Q: What surface of the target does this antibody Fv cover? The target is the mannitol-specific phosphotransferase enzyme IIA component of Staphylococcus aureus.

Target sequence: SELFSNDNIFLNVNVNSQNEAIEKAGKALVDSGAVTDAYIQAMKDREQVVSTFMGNGLAIPHGTDEAKTNVIHSGLTLLQIPEGVDWDGEVVKVVVGIAGKDGEHLDLLSKIAITFSEEENVDRIVQAKSAEEIKQVFEEADA

Starting design: VH: QVQLVQSGAEVKKPGASVKVSCKASGYTFINYIYHWVRQAPGQGLEWMGYIIPSFGTTKYNEKFRGKATMTSDTSASTAYMELSSLRSDDTAVYYCARGADLLTGLEYWGQGTTVTVSS VL: DIVMTQSPSTLSASVGDRVTITCKASQDIYRVLAWYQQKPGKAPKLLISDASKLQSGVPSRFSGSGSGTEFTLTISSLQPDDFATYFCQQQDYTTWTFGQGTKLEIK

A: It covers a largely hydrophobic patch around M54, I60, L106, L109 and A113, bordered by charged residues such as R46, D65 and D107. The structures and outcomes here are all computed, not measured. Binder residues carry HC or LC for heavy or light chain, and unlabelled residues are the target's. Numbering is sequential along each chain, with no antibody scheme.

Q: With the starting design as the current lead, what does HC S54K do?

A: It is expected to hurt badly. In CDR-H2, the serine rests against G103 and hydrogen-bonds to D107 and the D102 backbone. Lysine keeps only the backbone bond, and neighboring HC I52 loses contact with D107. Despite the nearby acids, this spot seems to suit a short polar side chain better than a long positive one.

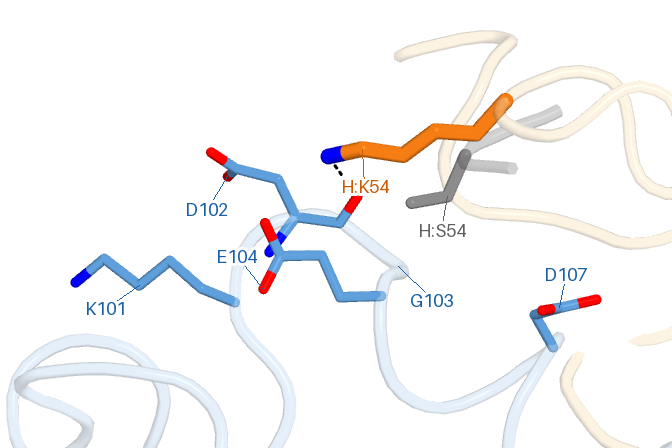
HC S54K near target D102, G103 and D107, with the old side chain gray, the new one orange and target residues blue. In every panel, a dashed line is a polar contact in that particular model; the discussion ignores those that don't recur across predictions.

Q: What about HC F55N with HC L103F?

A: That is probably a predicted loss. Asparagine hydrogen-bonds to D107 but gives up the old ring's contact with E104. In CDR-H3, phenylalanine keeps leucine's contacts with T52, M54 and I60 and also reaches H62 and L109. Touching more residues need not mean fitting better, though either replacement could be responsible.

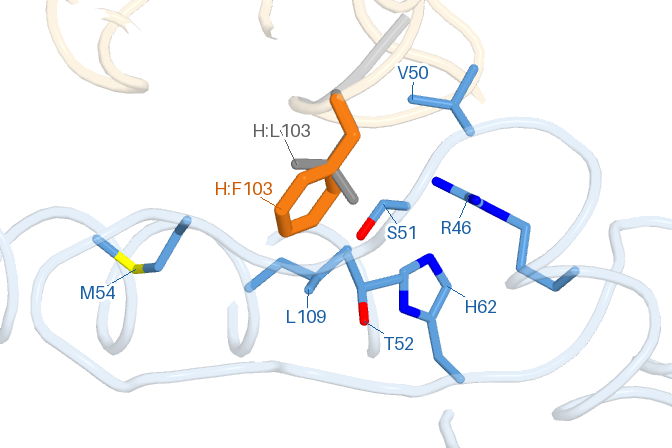
HC L103F among target T52, M54, H62 and L109.

Q: How does HC I30T fare?

A: The prediction is essentially unchanged. This CDR-H1 isoleucine leans on D102, whereas threonine only grazes D102 and G103. A hydrocarbon side chain against an acidic loop residue apparently contributes little.

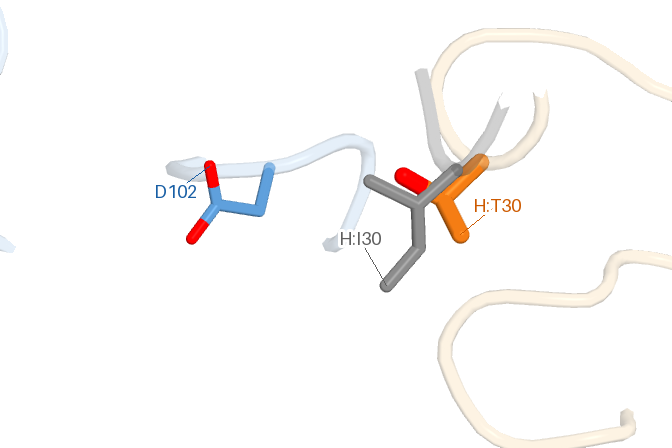
HC I30T beside target D102.

Q: And HC I30W together with HC T57N?

A: The pair is expected to hurt, with some doubt. Tryptophan still lies against D102, and asparagine, like the CDR-H2 threonine before it, hydrogen-bonds to D107. Nearby, however, HC Y50 loses its bond to S110, and the HC F55 backbone its bond to D107, suggesting that the loop sits less well.

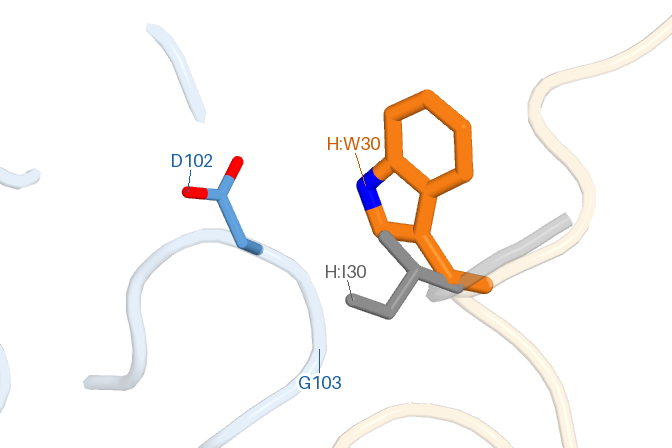
HC I30W near target D102 and G103.

Q: What happens with HC N31I and HC D101E?

A: A large predicted loss follows. In the current lead, HC N31 hydrogen-bonds to the G103 backbone, while HC D101 in CDR-H3 forms a salt bridge with R46 and a hydrogen bond with H62. Isoleucine has no polar side chain, and glutamate holds the charge farther out. The variant cannot be placed reliably on the target, so its new contacts are unknown.

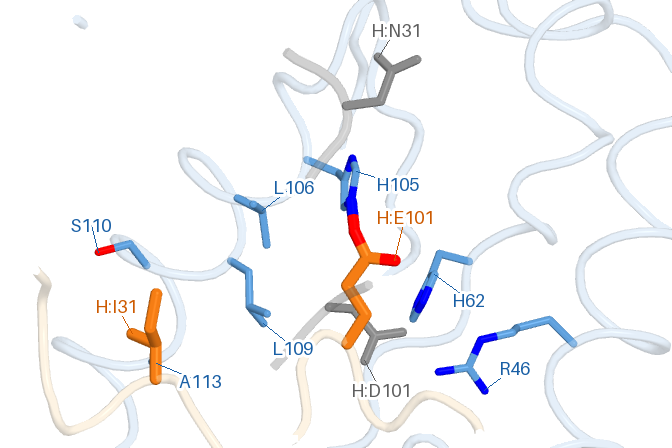
HC D101E and HC N31I, with target R46, H62 and L106.

Q: Does HC F55S with LC T94L change anything?

A: No appreciable change is predicted. Serine hydrogen-bonds to D107 but lacks the ring's contact with E104. In CDR-L3, leucine settles against A113 and I114, which threonine hardly reaches. The effects may cancel, or both may be small.

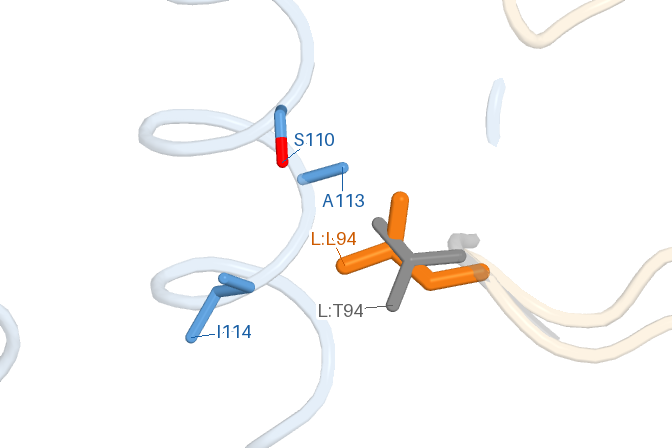
LC T94L beside target S110, A113 and I114.

Q: What of HC I30Y with HC T104E?

A: This variant comes out about level with the current lead. Tyrosine touches D102 as isoleucine does. The CDR-H3 glutamate keeps threonine's contact with V50 and adds a salt bridge to R46, perhaps offset by the cost of taking a charge out of water.

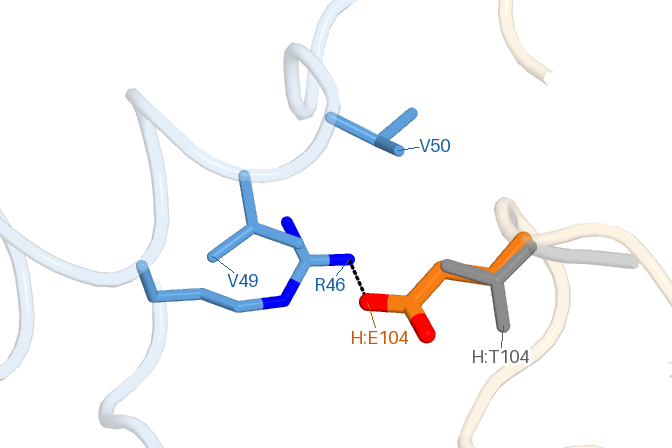
HC T104E near target R46, V49 and V50.

Q: Suppose HC Y50N is combined with HC T57K?

A: That is expected to hurt. The CDR-H2 tyrosine hydrogen-bonds to S110, while the shorter asparagine makes no lasting contact. Lysine takes up a bond to S110 but abandons threonine's bond to D107. HC I52 and HC F55 also lose interactions with D107, so a looser hold on that aspartate is a plausible cause.

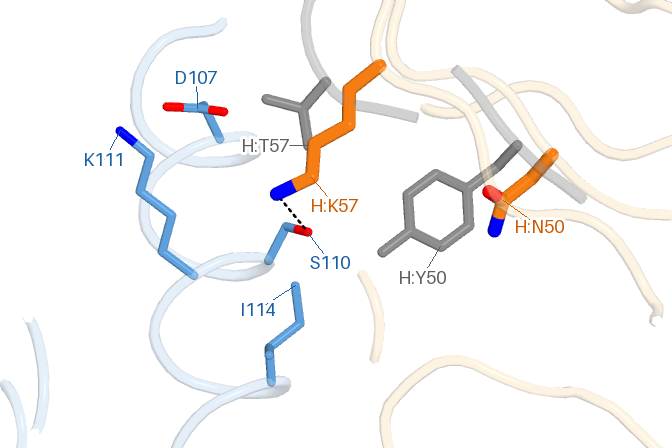
HC T57K and HC Y50N, with target D107, S110, K111 and I114.

Q: How about HC I30G with HC T57W?

A: The predicted loss is large. No dependable arrangement of the complex emerges, so the fate of the old contacts with D102 and D107 is uncertain. Glycine removes a side chain and adds flexibility, while tryptophan puts a bulky ring where a small hydroxyl meets D107. Crowding there is possible, but neither replacement is isolated.

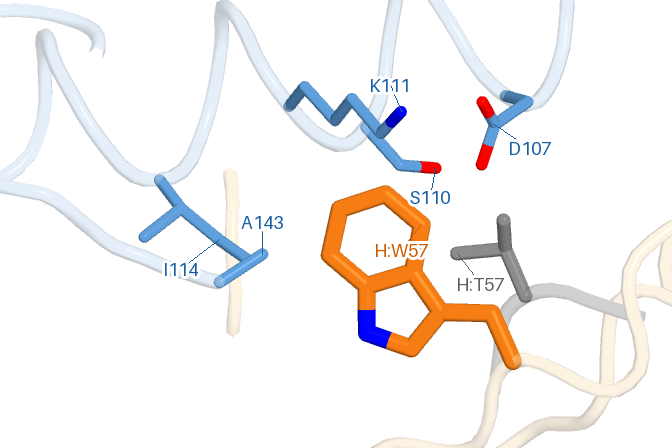
HC T57W near target D107, S110, K111 and I114.

Q: What does HC A100L do alone?

A: It is expected to help slightly, and this variant becomes the current lead. The CDR-H3 alanine only brushes L106, and leucine brushes both L106 and R46. It may fill a little space or steady the loop, but such faint contacts do not really explain the gain.

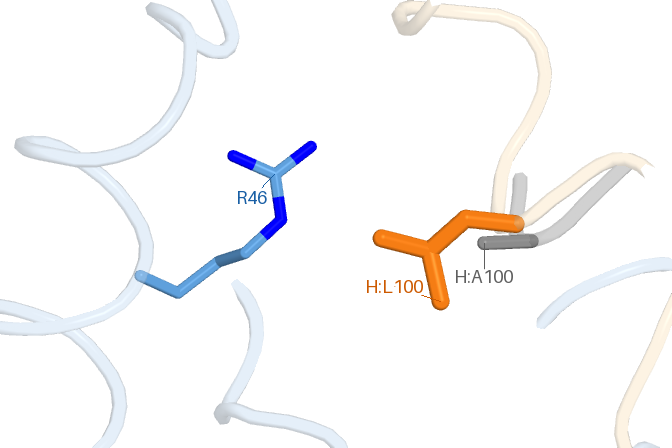
HC A100L beside target R46.

Q: On that background, what about HC F55N with HC L102W?

A: Together they give a predicted loss. Asparagine again bonds to D107 and leaves E104. Tryptophan lies against L109 and S110, just as the CDR-H3 leucine does, so its bulk finds no new partner. HC Y50 loses its bond to S110 and HC I52 its contact with D107, which could reflect crowding along that helix.

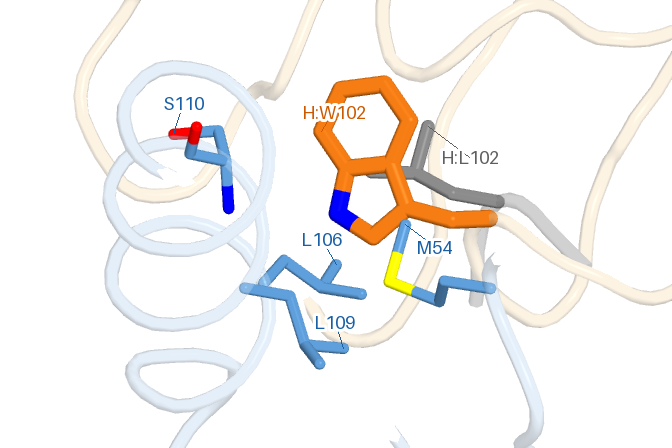
HC L102W among target M54, L106, L109 and S110.

Q: And HC L103P with HC E107D?

A: This pair is expected to hurt. Leucine spans T52, M54 and I60, whereas proline retains only M54 and restricts the backbone. Neither acid at HC 107 makes a stable contact with the target, so the lost packing is the likelier explanation, although the variant does not separate the two.

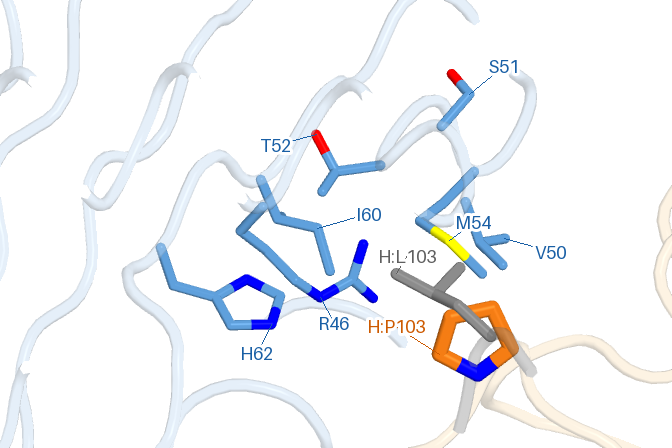
HC L103P near target T52, M54 and I60.

Q: What comes of HC F55E with HC L102K?

A: They are expected to hurt severely. The predicted complex is too uncertain to assign new contacts. Judging from the old ones, glutamate would bring negative charge to E104 and D107, and lysine would put a charge where leucine meets hydrophobic L109. Either could be costly.

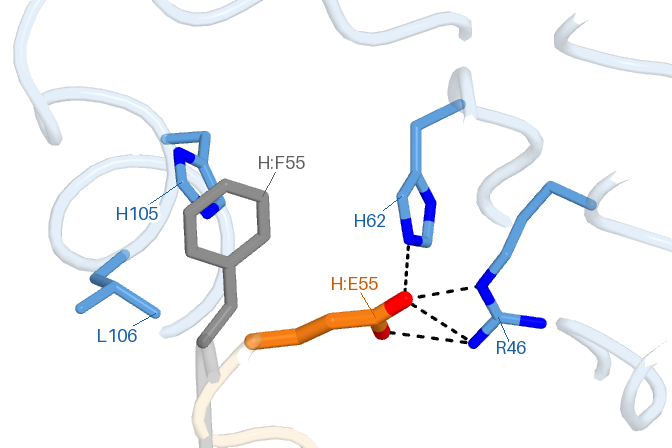
HC F55E, with the old binder overlaid on the new pose and target R46, H62, H105 and L106 drawn.

Q: How does HC F55L with HC L103I compare?

A: It is predicted to be about neutral. Leucine preserves the ring's contacts with E104 and D107, and isoleucine still covers T52, M54 and I60. Elsewhere, HC T57 gains contact with D107 while HC D101 loses its bond to H62. Both positions seem to tolerate these conservative hydrophobic replacements.

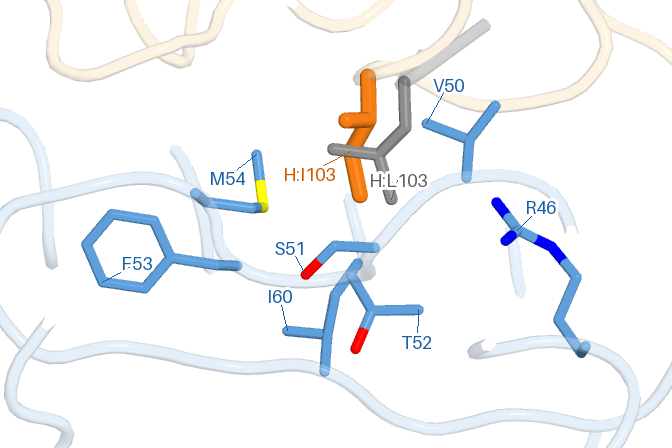
HC L103I among target T52, F53, M54 and I60.

Q: What about HC N31D with LC Y93L?

A: This is a predicted gain, and both replacements join HC A100L in the current lead. Aspartate trades the bond to the G103 backbone for a salt bridge with K68, though it sits near the like charge of D102. In CDR-L3, leucine gives up tyrosine's hydrogen bonds and G55 contact but still nestles among M54, N56, A113, F116 and S117. Neighboring LC T94 now meets I114. The charge pair, the nonpolar fit or both may account for the gain.

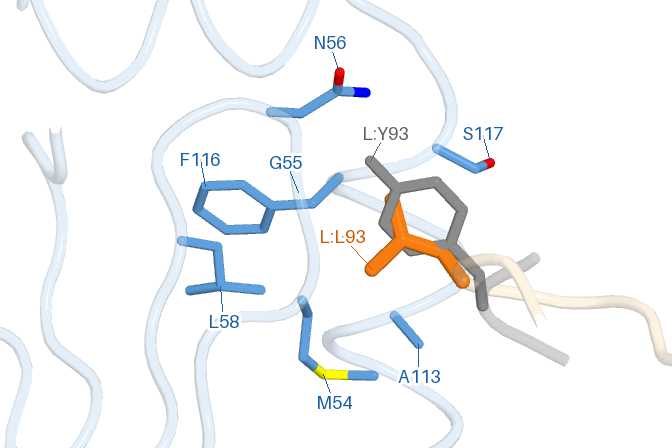
LC Y93L among target M54, N56, A113, F116 and S117.

Q: From there, what does HC F55S with LC V32K do?

A: The prediction stays about the same, so neither is carried forward. In CDR-L1, valine scarcely reaches F53, whereas lysine hydrogen-bonds to its backbone. Serine bonds to D107 but loses E104, and HC Y50 loses its bond to S110. A benefit on one chain may be masking a cost on the other.

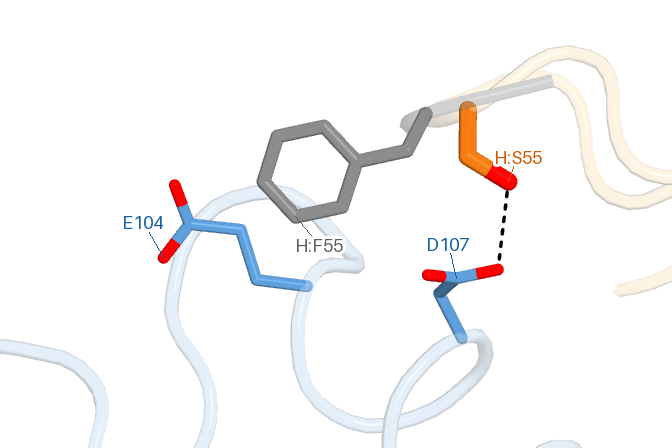
HC F55S beside target E104 and D107.

Q: And LC T94L by itself?

A: It is expected to make little difference. Threonine already touches I114 in the current lead. Leucine keeps that contact and adds S117, while two hydrogen bonds from CDR-H2 disappear. The added packing brings no evident net benefit, and threonine stays.

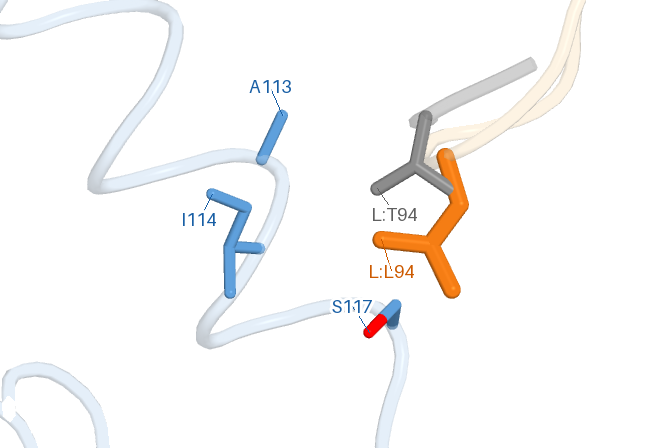
LC T94L near target A113, I114 and S117.

Q: What happens with HC T104G and LC V32K?

A: They bring a slight predicted gain, and both enter the current lead. Glycine all but gives up threonine's contact with V50. Lysine, reaching farther than valine, bonds to the F53 backbone and here also lies against M54. Glycine may give it room or let CDR-H3 relax, but the credit belongs to the pair.

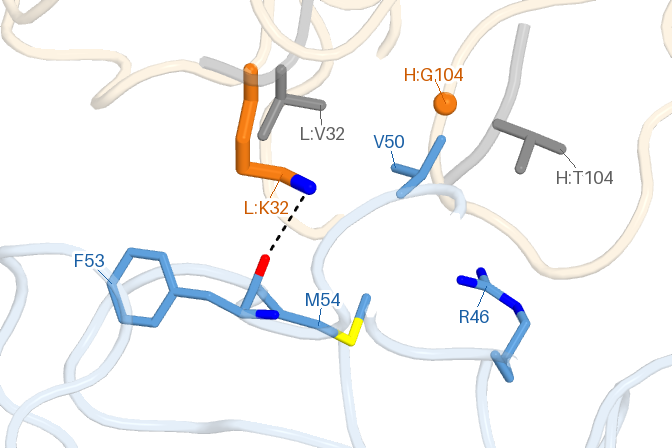
LC V32K and HC T104G, with target R46, V50, F53 and M54.

Q: Which design ranks highest overall?

A: The one carrying HC N31D, HC A100L, HC T104G, LC V32K and LC Y93L. It shows a large predicted gain over the start, with a confidently modelled interface.

Its sequence is: VH: QVQLVQSGAEVKKPGASVKVSCKASGYTFIDYIYHWVRQAPGQGLEWMGYIIPSFGTTKYNEKFRGKATMTSDTSASTAYMELSSLRSDDTAVYYCARGLDLLGGLEYWGQGTTVTVSS VL: DIVMTQSPSTLSASVGDRVTITCKASQDIYRKLAWYQQKPGKAPKLLISDASKLQSGVPSRFSGSGSGTEFTLTISSLQPDDFATYFCQQQDLTTWTFGQGTKLEIK

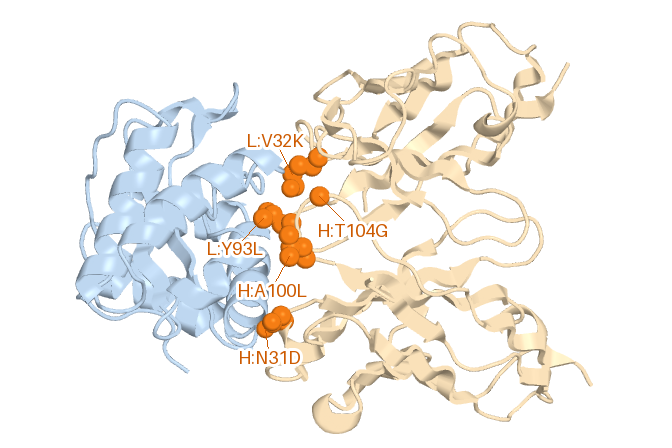
The whole final complex, with the target pale blue, the binder pale orange and side chains that differ from the start as orange spheres.

Q: So what does this target want from a binder?

A: The predictions favor medium-sized hydrophobic side chains at the center: HC L102 against L109 and S110, HC L103 or isoleucine over T52, M54 and I60, and LC L93 against M54, A113 and F116.

Around them, they favor well-matched polar groups. Small HC S54 and HC T57 bond to the D102 backbone and D107 respectively, HC Y50 reaches S110, and LC K32 meets the F53 backbone. HC D101 pairs with R46 and H62, and HC D31 with K68. There is more latitude at HC 30 and LC 94, while HC 55 accepts leucine and HC 100 slightly prefers leucine to alanine.

The predictions argue against lysine at HC 54. Less directly, because the evidence comes from paired replacements, they also discourage larger residues at HC 57, shortening HC Y50, lengthening HC D101, an acid at HC 55, charge or bulk at HC 102, and proline at HC 103.